# Substitutions in a minibinder for the NSD3 PWWP domain

Our target is the PWWP domain of mouse histone-lysine N-methyltransferase NSD3.

Target sequence: YKQIVWVKLGNYRQVLWWPAEICSPRSVPLNIQGLKHDLGDFPVFFFGSHDYYWVHQGRVFPYVEG

Starting minibinder: SDEFNEKEAEELLKLMDKGSKSQFYKIADRFHKVVQKAIKKAKKNPKEAKKIARIIYRLYKKMSRFMIRHGLIGPGYPFPISEEAILAFLLAPN

In silico complex, binder last:
Amino acid sequence: YKQIVWVKLGNYRQVLWWPAEICSPRSVPLNIQGLKHDLGDFPVFFFGSHDYYWVHQGRVFPYVEG
Amino acid sequence: SDEFNEKEAEELLKLMDKGSKSQFYKIADRFHKVVQKAIKKAKKNPKEAKKIARIIYRLYKKMSRFMIRHGLIGPGYPFPISEEAILAFLLAPN
């Protein structure tokens, strides 16, 4: 079941939120599954750029239950 | 084109107001691309940053309203970015 969220990418400065889709770790392409990420991170798919990032819950709105 | 166009932003604002749920992926894709172009133009043209920040703010508000209206995201927490925060971001060093 797909969930739409806002995701913040950036650093210590003000950053903009971008619409994205929550993915299951096992449902993303194998090359994305192999990317370095922290324990507890989950993958998102960005609309527009159509790329995947592993993100921490603190970068996502609304909150996603783990 | 790869340059920010105010007409493109206005067309997208109208589509967010009147668009159906089935158009979500198209609208979300265009939102991302238009906002990125707007940021790029504002950082190259600081004199226009205040106007462009307002346009980006309007795009965020309407995108949020579109998603809430169509049940794509819960209504609880509204759009988290202020026009002032956007302007500050546009004027910040790269």
């Amino acid at each position: 079941y797909k969930q739409i969220v806002w995701v913040k990418l950036g650093n210590y400065r003000q950053v903009l939120w971008w619409p994205a889709e929550i993915c299951s770790p096992r449902s993303v392409p194998l090359n994305i599954q192999g990317l370095k990420h922290d324990l507890g991170d989950f993958p998102v798919f960005f609309f527009g750029s159509h790329d995947y990032y592993w993100v921490h819950q603190g970068r996502v709105f609304p909150y996603v239950e783990g | 084109s790869d340059e920010f166009n105010e007409k493109e932003a206005e067309e997208l604002l109208k589509l967010m107001d009147k668009g159906s749920k089935s158009q979500f992926y198209k609208i979300a894709d265009r939102f991302h691309k238009v906002v990125q172009k707007a940021i790029k133009k504002a950082k190259k043209n600081p004199k226009e940053a205040k106007k462009i920040a307002r346009i980006i703010y309007r795009l965020y508000k309407k995108m949020s309203r579109f998603m809430i209206r169509h049940g794509l995201i819960g209504p609880g927490y509204p759009f988290p970015i202020s026009e002032e925060a956007i302007l500050a971001f546009l004027l910040a060093p790269n």

The structures and binding effects here are all model predictions, so experiments might show something different.

## A28M and K33L

We begin in the binder's second helix, where A28 rests on target F47 and K33 on target G48. For the A28M, K33L variant, predicted binding is far worse, so the starting design remains our best so far, the incumbent.

M28 also reaches target P19, but L33 has no lasting contact, and binder Y25 and D29 each lose a hydrogen bond. Methionine may crowd the interface, though either substitution could be responsible.

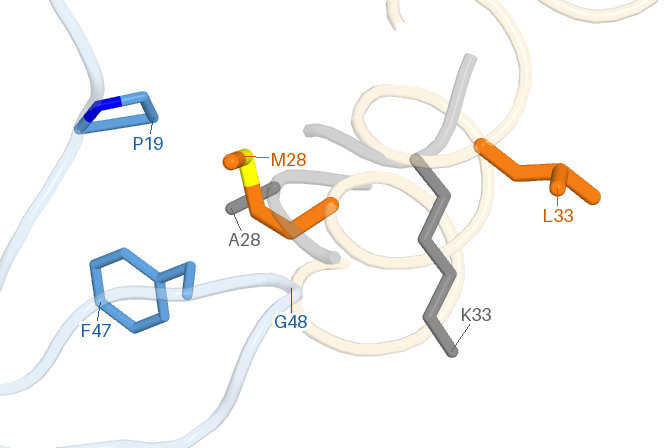
A28M and K33L near target P19, F47 and G48, with old side chains gray, new ones orange and target residues blue. Each close-up shows one of several predicted models, with close polar atoms joined by dashes; some don't hold up in repeat predictions, and the text doesn't count them.

## M63L and A85E

Next we change M63, which touches target W6 from helix 3, and A85, which has no regular partner. The predicted outcome is an improvement, and we keep both substitutions.

L63 touches target P19 as well as W6, while E85 stays off the interface. Branched leucine plausibly fits these nonpolar rings better, but we never see it alone.

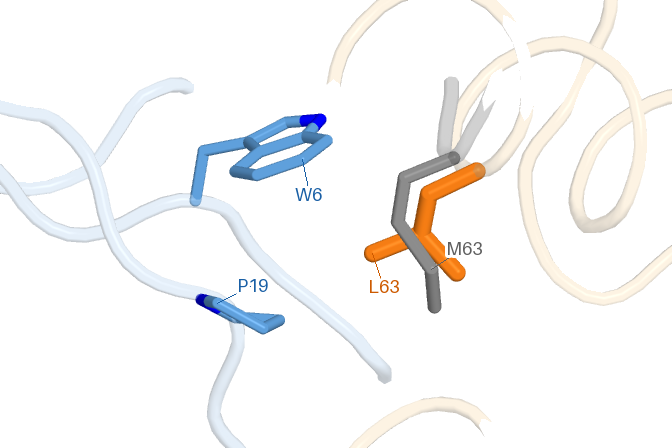
M63L beside target W6 and P19.

## H32Y and Q36V

Both helix 2 residues lie against target W18, and H32 also touches target G48 and F47, hydrogen-bonding to the latter's backbone. With H32Y and Q36V, the binder is predicted to bind far more weakly than the incumbent, which stays.

Y32 loses target F47, bond included, and meets S49, while V36 adds target Y12. Tyrosine may be too large here.

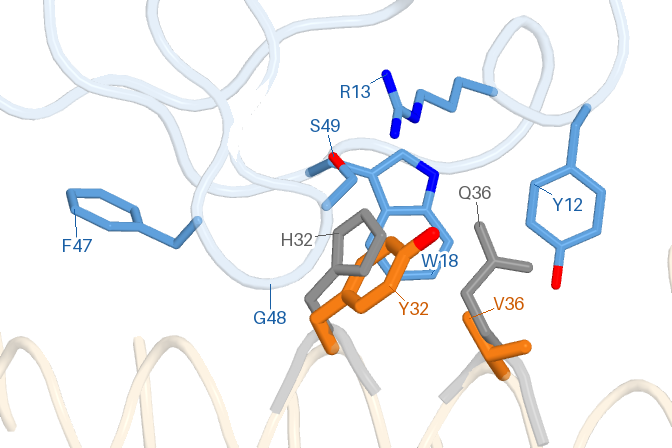
H32Y and Q36V among target Y12, W18, F47, G48 and S49.

## H32Y and F89E

Now H32Y is paired with a substitution in helix 4, where F89 covers target Q14, V15 and L16. For this variant, modelled binding is far worse, and we keep neither.

E89 retains those neighbours and hydrogen-bonds to the V15 backbone. Y32 again loses target F47, which casts suspicion on tyrosine without clearing glutamate.

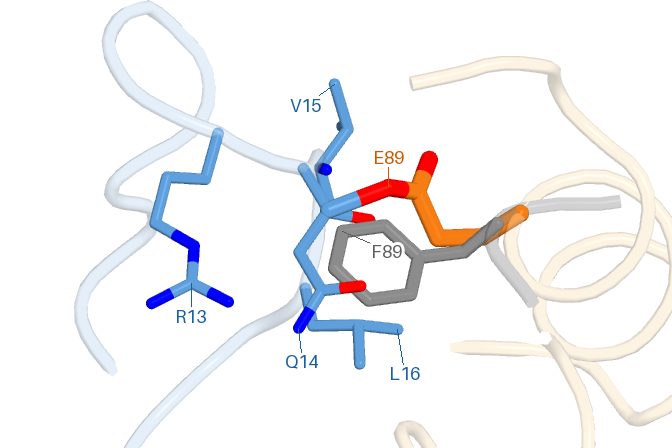
F89E beside target R13, Q14, V15 and L16.

## Y60F and F89E

This step combines F89E with a change at binder Y60, which touches target W6 and W17 and hydrogen-bonds to the W17 backbone. The computed outcome is a large decline, so the incumbent stands.

F60 keeps both tryptophans but has no hydroxyl for the bond. E89 bonds to the target backbone at Q14 and V15. Partly burying its charge could be costly, although the pairing leaves that uncertain.

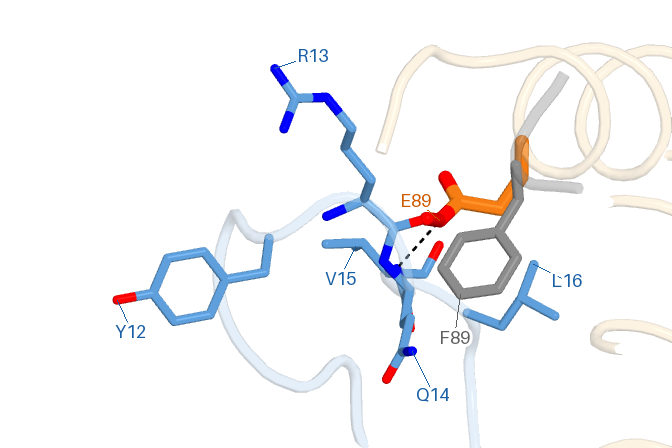
F89E with target Y12 through L16.

## H32V

We evaluate H32V alone, replacing the histidine that bonds to the backbone of target F47. This binder is predicted to bind more strongly and becomes the incumbent.

V32 gives up the bond, keeps target W18, F47 and G48, and adds P19. A compact hydrophobic side chain apparently suits this ring-lined patch better than a polar one.

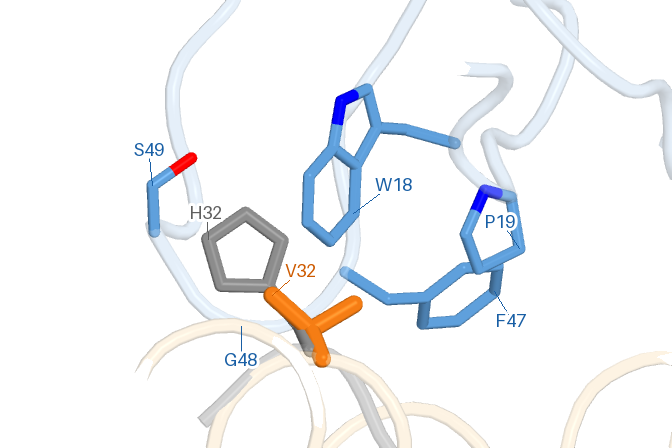
H32V among target W18, P19, F47 and G48.

## F89Q

Back in helix 4, glutamine replaces the phenylalanine lying along target Q14 to L16. For the F89Q variant, predicted binding is about the same, and F89 stays.

Q89 keeps those contacts and hydrogen-bonds to the target backbone at R13, Q14 and V15. These bonds may roughly repay the loss of the aromatic ring.

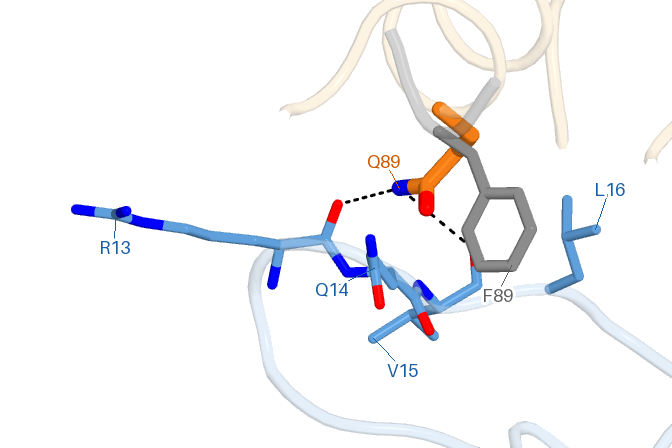
F89Q beside target R13 through L16.

## Y60M and F89T

Here we replace two binder aromatics: Y60, against target W6 and W17, and F89, along target Q14 to L16. The predicted outcome is a slight improvement, and both substitutions carry forward.

M60 touches only target W6, while T89 touches target Q14 and bonds to the V15 backbone. Elsewhere, binder L72 gains a backbone-to-backbone hydrogen bond with target I4. Smaller side chains may let the binder settle differently.

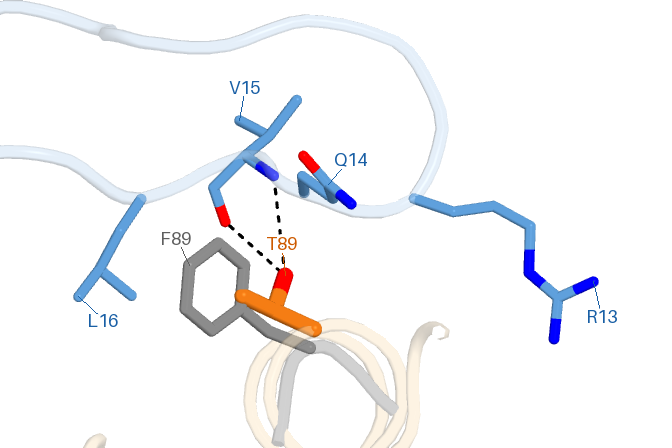
F89T beside target R13 through L16.

## K14D and Q36K

K14, in the binder's first helix, has no lasting target contact, while Q36 leans on target W18. With K14D and Q36K, the binder is expected to bind about as strongly as the incumbent, so we keep neither.

D14 remains off the interface and K36 still touches W18, suggesting that the side chain's carbon stem matters more than its tip.

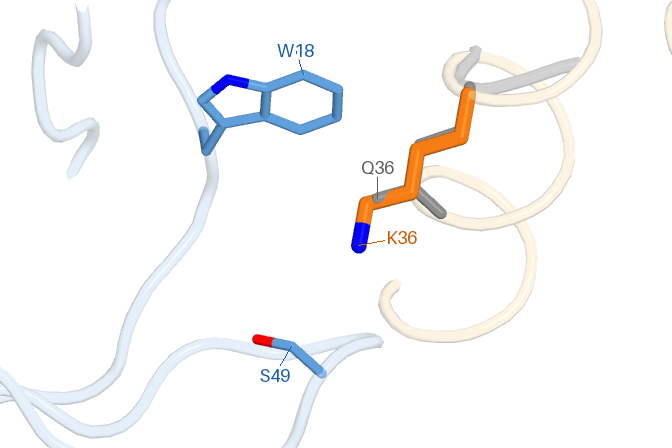
Q36K near target W18 and S49.

## I73L and G76F

In the binder's long loop, I73 touches target I4, V5 and P62, and G76 just grazes target F61 and P62. For the I73L, G76F variant, predicted binding is worse, and we discard it.

F76 now lies against target W6, F61 and P62, while L73 trades I4 and V5 for W6. Binder F79 loses W6, so the newcomers may displace existing packing. Losing glycine could also strain the loop.

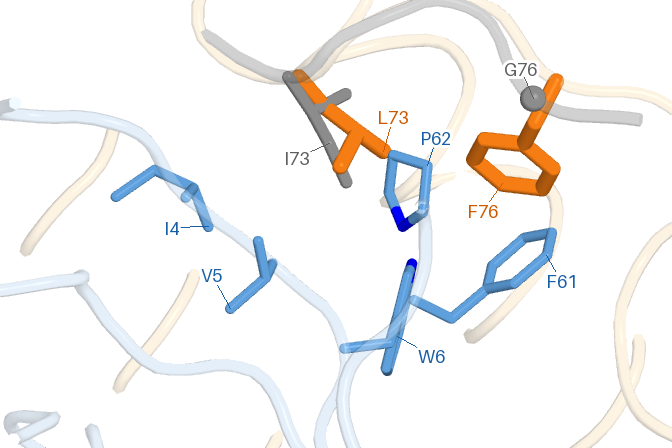
I73L and G76F among target I4, V5, W6, F61 and P62.

## K40R

We change K40, a helix 2 residue without a regular target partner, to arginine. The computed outcome is essentially no change, and lysine stays.

R40 finds no partner either, and it preserves the positive charge, which probably explains the indifference.

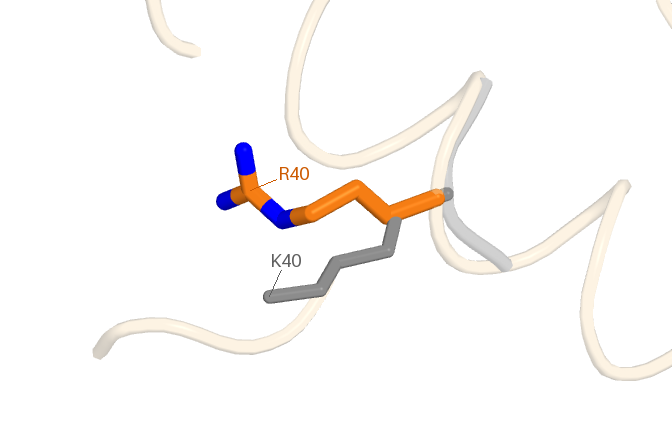
K40R, with no target residue close enough to draw.

## V32I and Y77N

Binder V32 nestles among target W18, P19, F47 and G48, while loop residue Y77 only brushes target F61. With V32I and Y77N, the binder is predicted to bind far more weakly, and the incumbent holds.

I32 keeps the same neighbours, and N77 contacts target F61 and P62. The contacts don't explain the drop or tell us which substitution causes it.

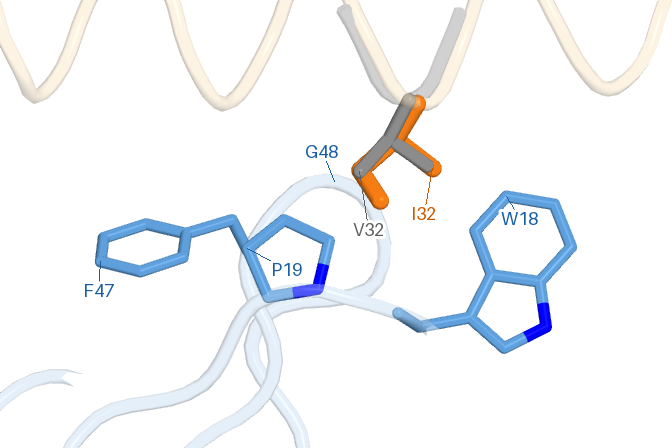
V32I among target W18, P19, F47 and G48.

## S64R

S64, in the binder's third helix, makes only glancing contact with target W6. For the S64R variant, modelled binding is far worse, so serine stays.

R64 still only grazes W6. Meanwhile binder L72 loses its backbone bond to target I4, and binder I73 loses target V5 and P62. The long, charged side chain may push the loop out of position.

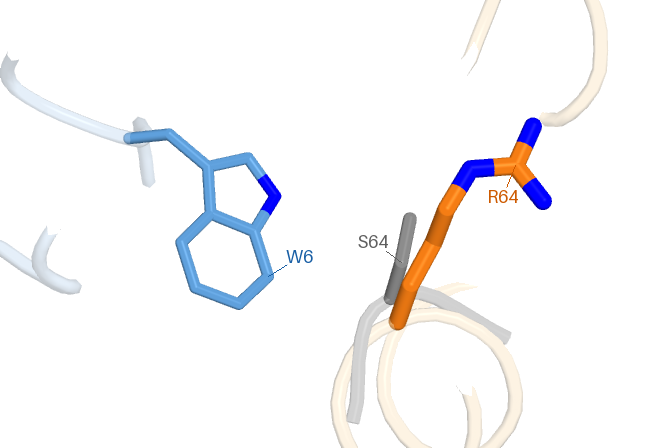
S64R near target W6.

## F24Y

This step adds a hydroxyl to F24, which meets target I4 and F47 from helix 2. The predicted outcome is little change, and we retain phenylalanine.

Y24 keeps both contacts, reaches target K2 and hydrogen-bonds to target E21. That bond may merely replace bonds to water.

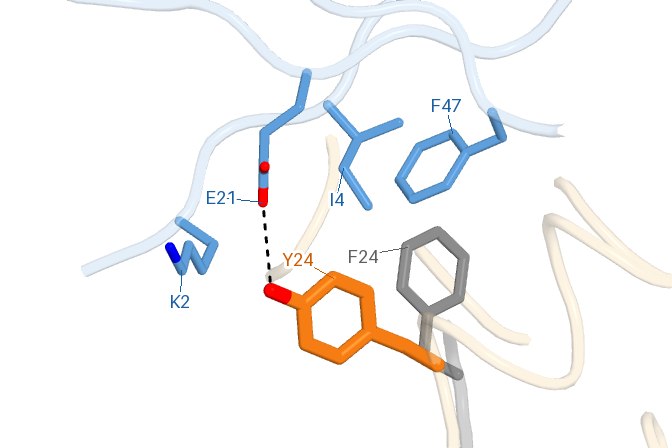
F24Y among target K2, I4, E21 and F47.

## M60Y

We evaluate restoring tyrosine at binder position 60, where methionine touches target W6. This binder is predicted to bind more weakly than the incumbent, so M60 stays.

Y60 regains its bond to the target W17 backbone, but binder L72 loses its bond to target I4, and binder L63 loses target P19. With T89 present, flexible methionine seems to accommodate the surrounding contacts better.

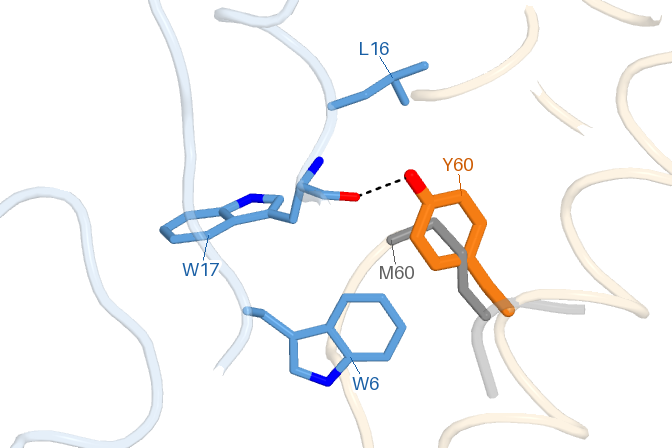
M60Y beside target W6, L16 and W17.

## F79A

We trim binder loop residue F79, which rests on target W6, to alanine. For this variant, predicted binding is about the same, and the incumbent remains.

A79 has no lasting contact, but binder P80 now touches W6, perhaps compensating for the missing ring.

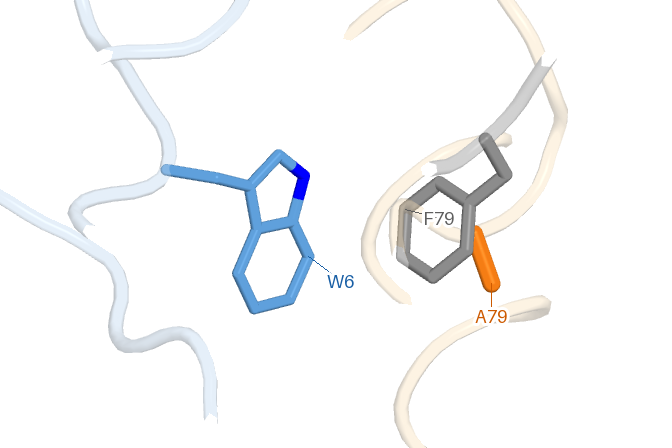
F79A near target W6.

## The design with H32V, Y60M, M63L, A85E and F89T

These substitutions give our best design, predicted to bind far better than the start, with a confidently modelled interface.

Final sequence: SDEFNEKEAEELLKLMDKGSKSQFYKIADRFVKVVQKAIKKAKKNPKEAKKIARIIYRLMKKLSRFMIRHGLIGPGYPFPISEEEILATLLAPN

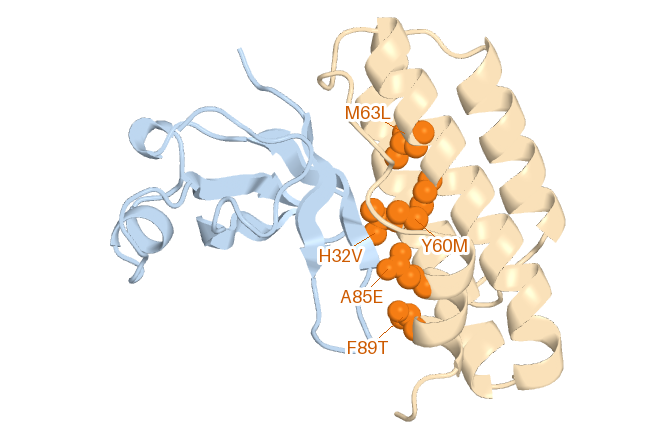
The final complex, with the target pale blue, the binder pale orange and side chains that differ from the start as orange spheres.

So what does this target want? The predictions favor well-fitted nonpolar side chains against target W6, W18, P19 and F47. On the binder, that means compact valine at 32, flexible methionine at 60 and probably leucine at 63, supported by F24, A28, F31, V35 and M67.

Around that core, the favored design keeps hydrogen bonds from binder Y25 to target E21, binder D29 to target G48 and H50, and binder L72 to target I4. Binder position 89 accepts neutral polar side chains that reach the target backbone, and position 79 can do without its ring.

The predictions argue against arginine at binder position 64 and against restoring tyrosine at 60. Less certainly, because these changes come in pairs, they disfavor extra bulk at 28, 32 or 76 and glutamate at 89. Above all, they favor preserving the fit of neighbouring residues over simply adding a hydrogen bond.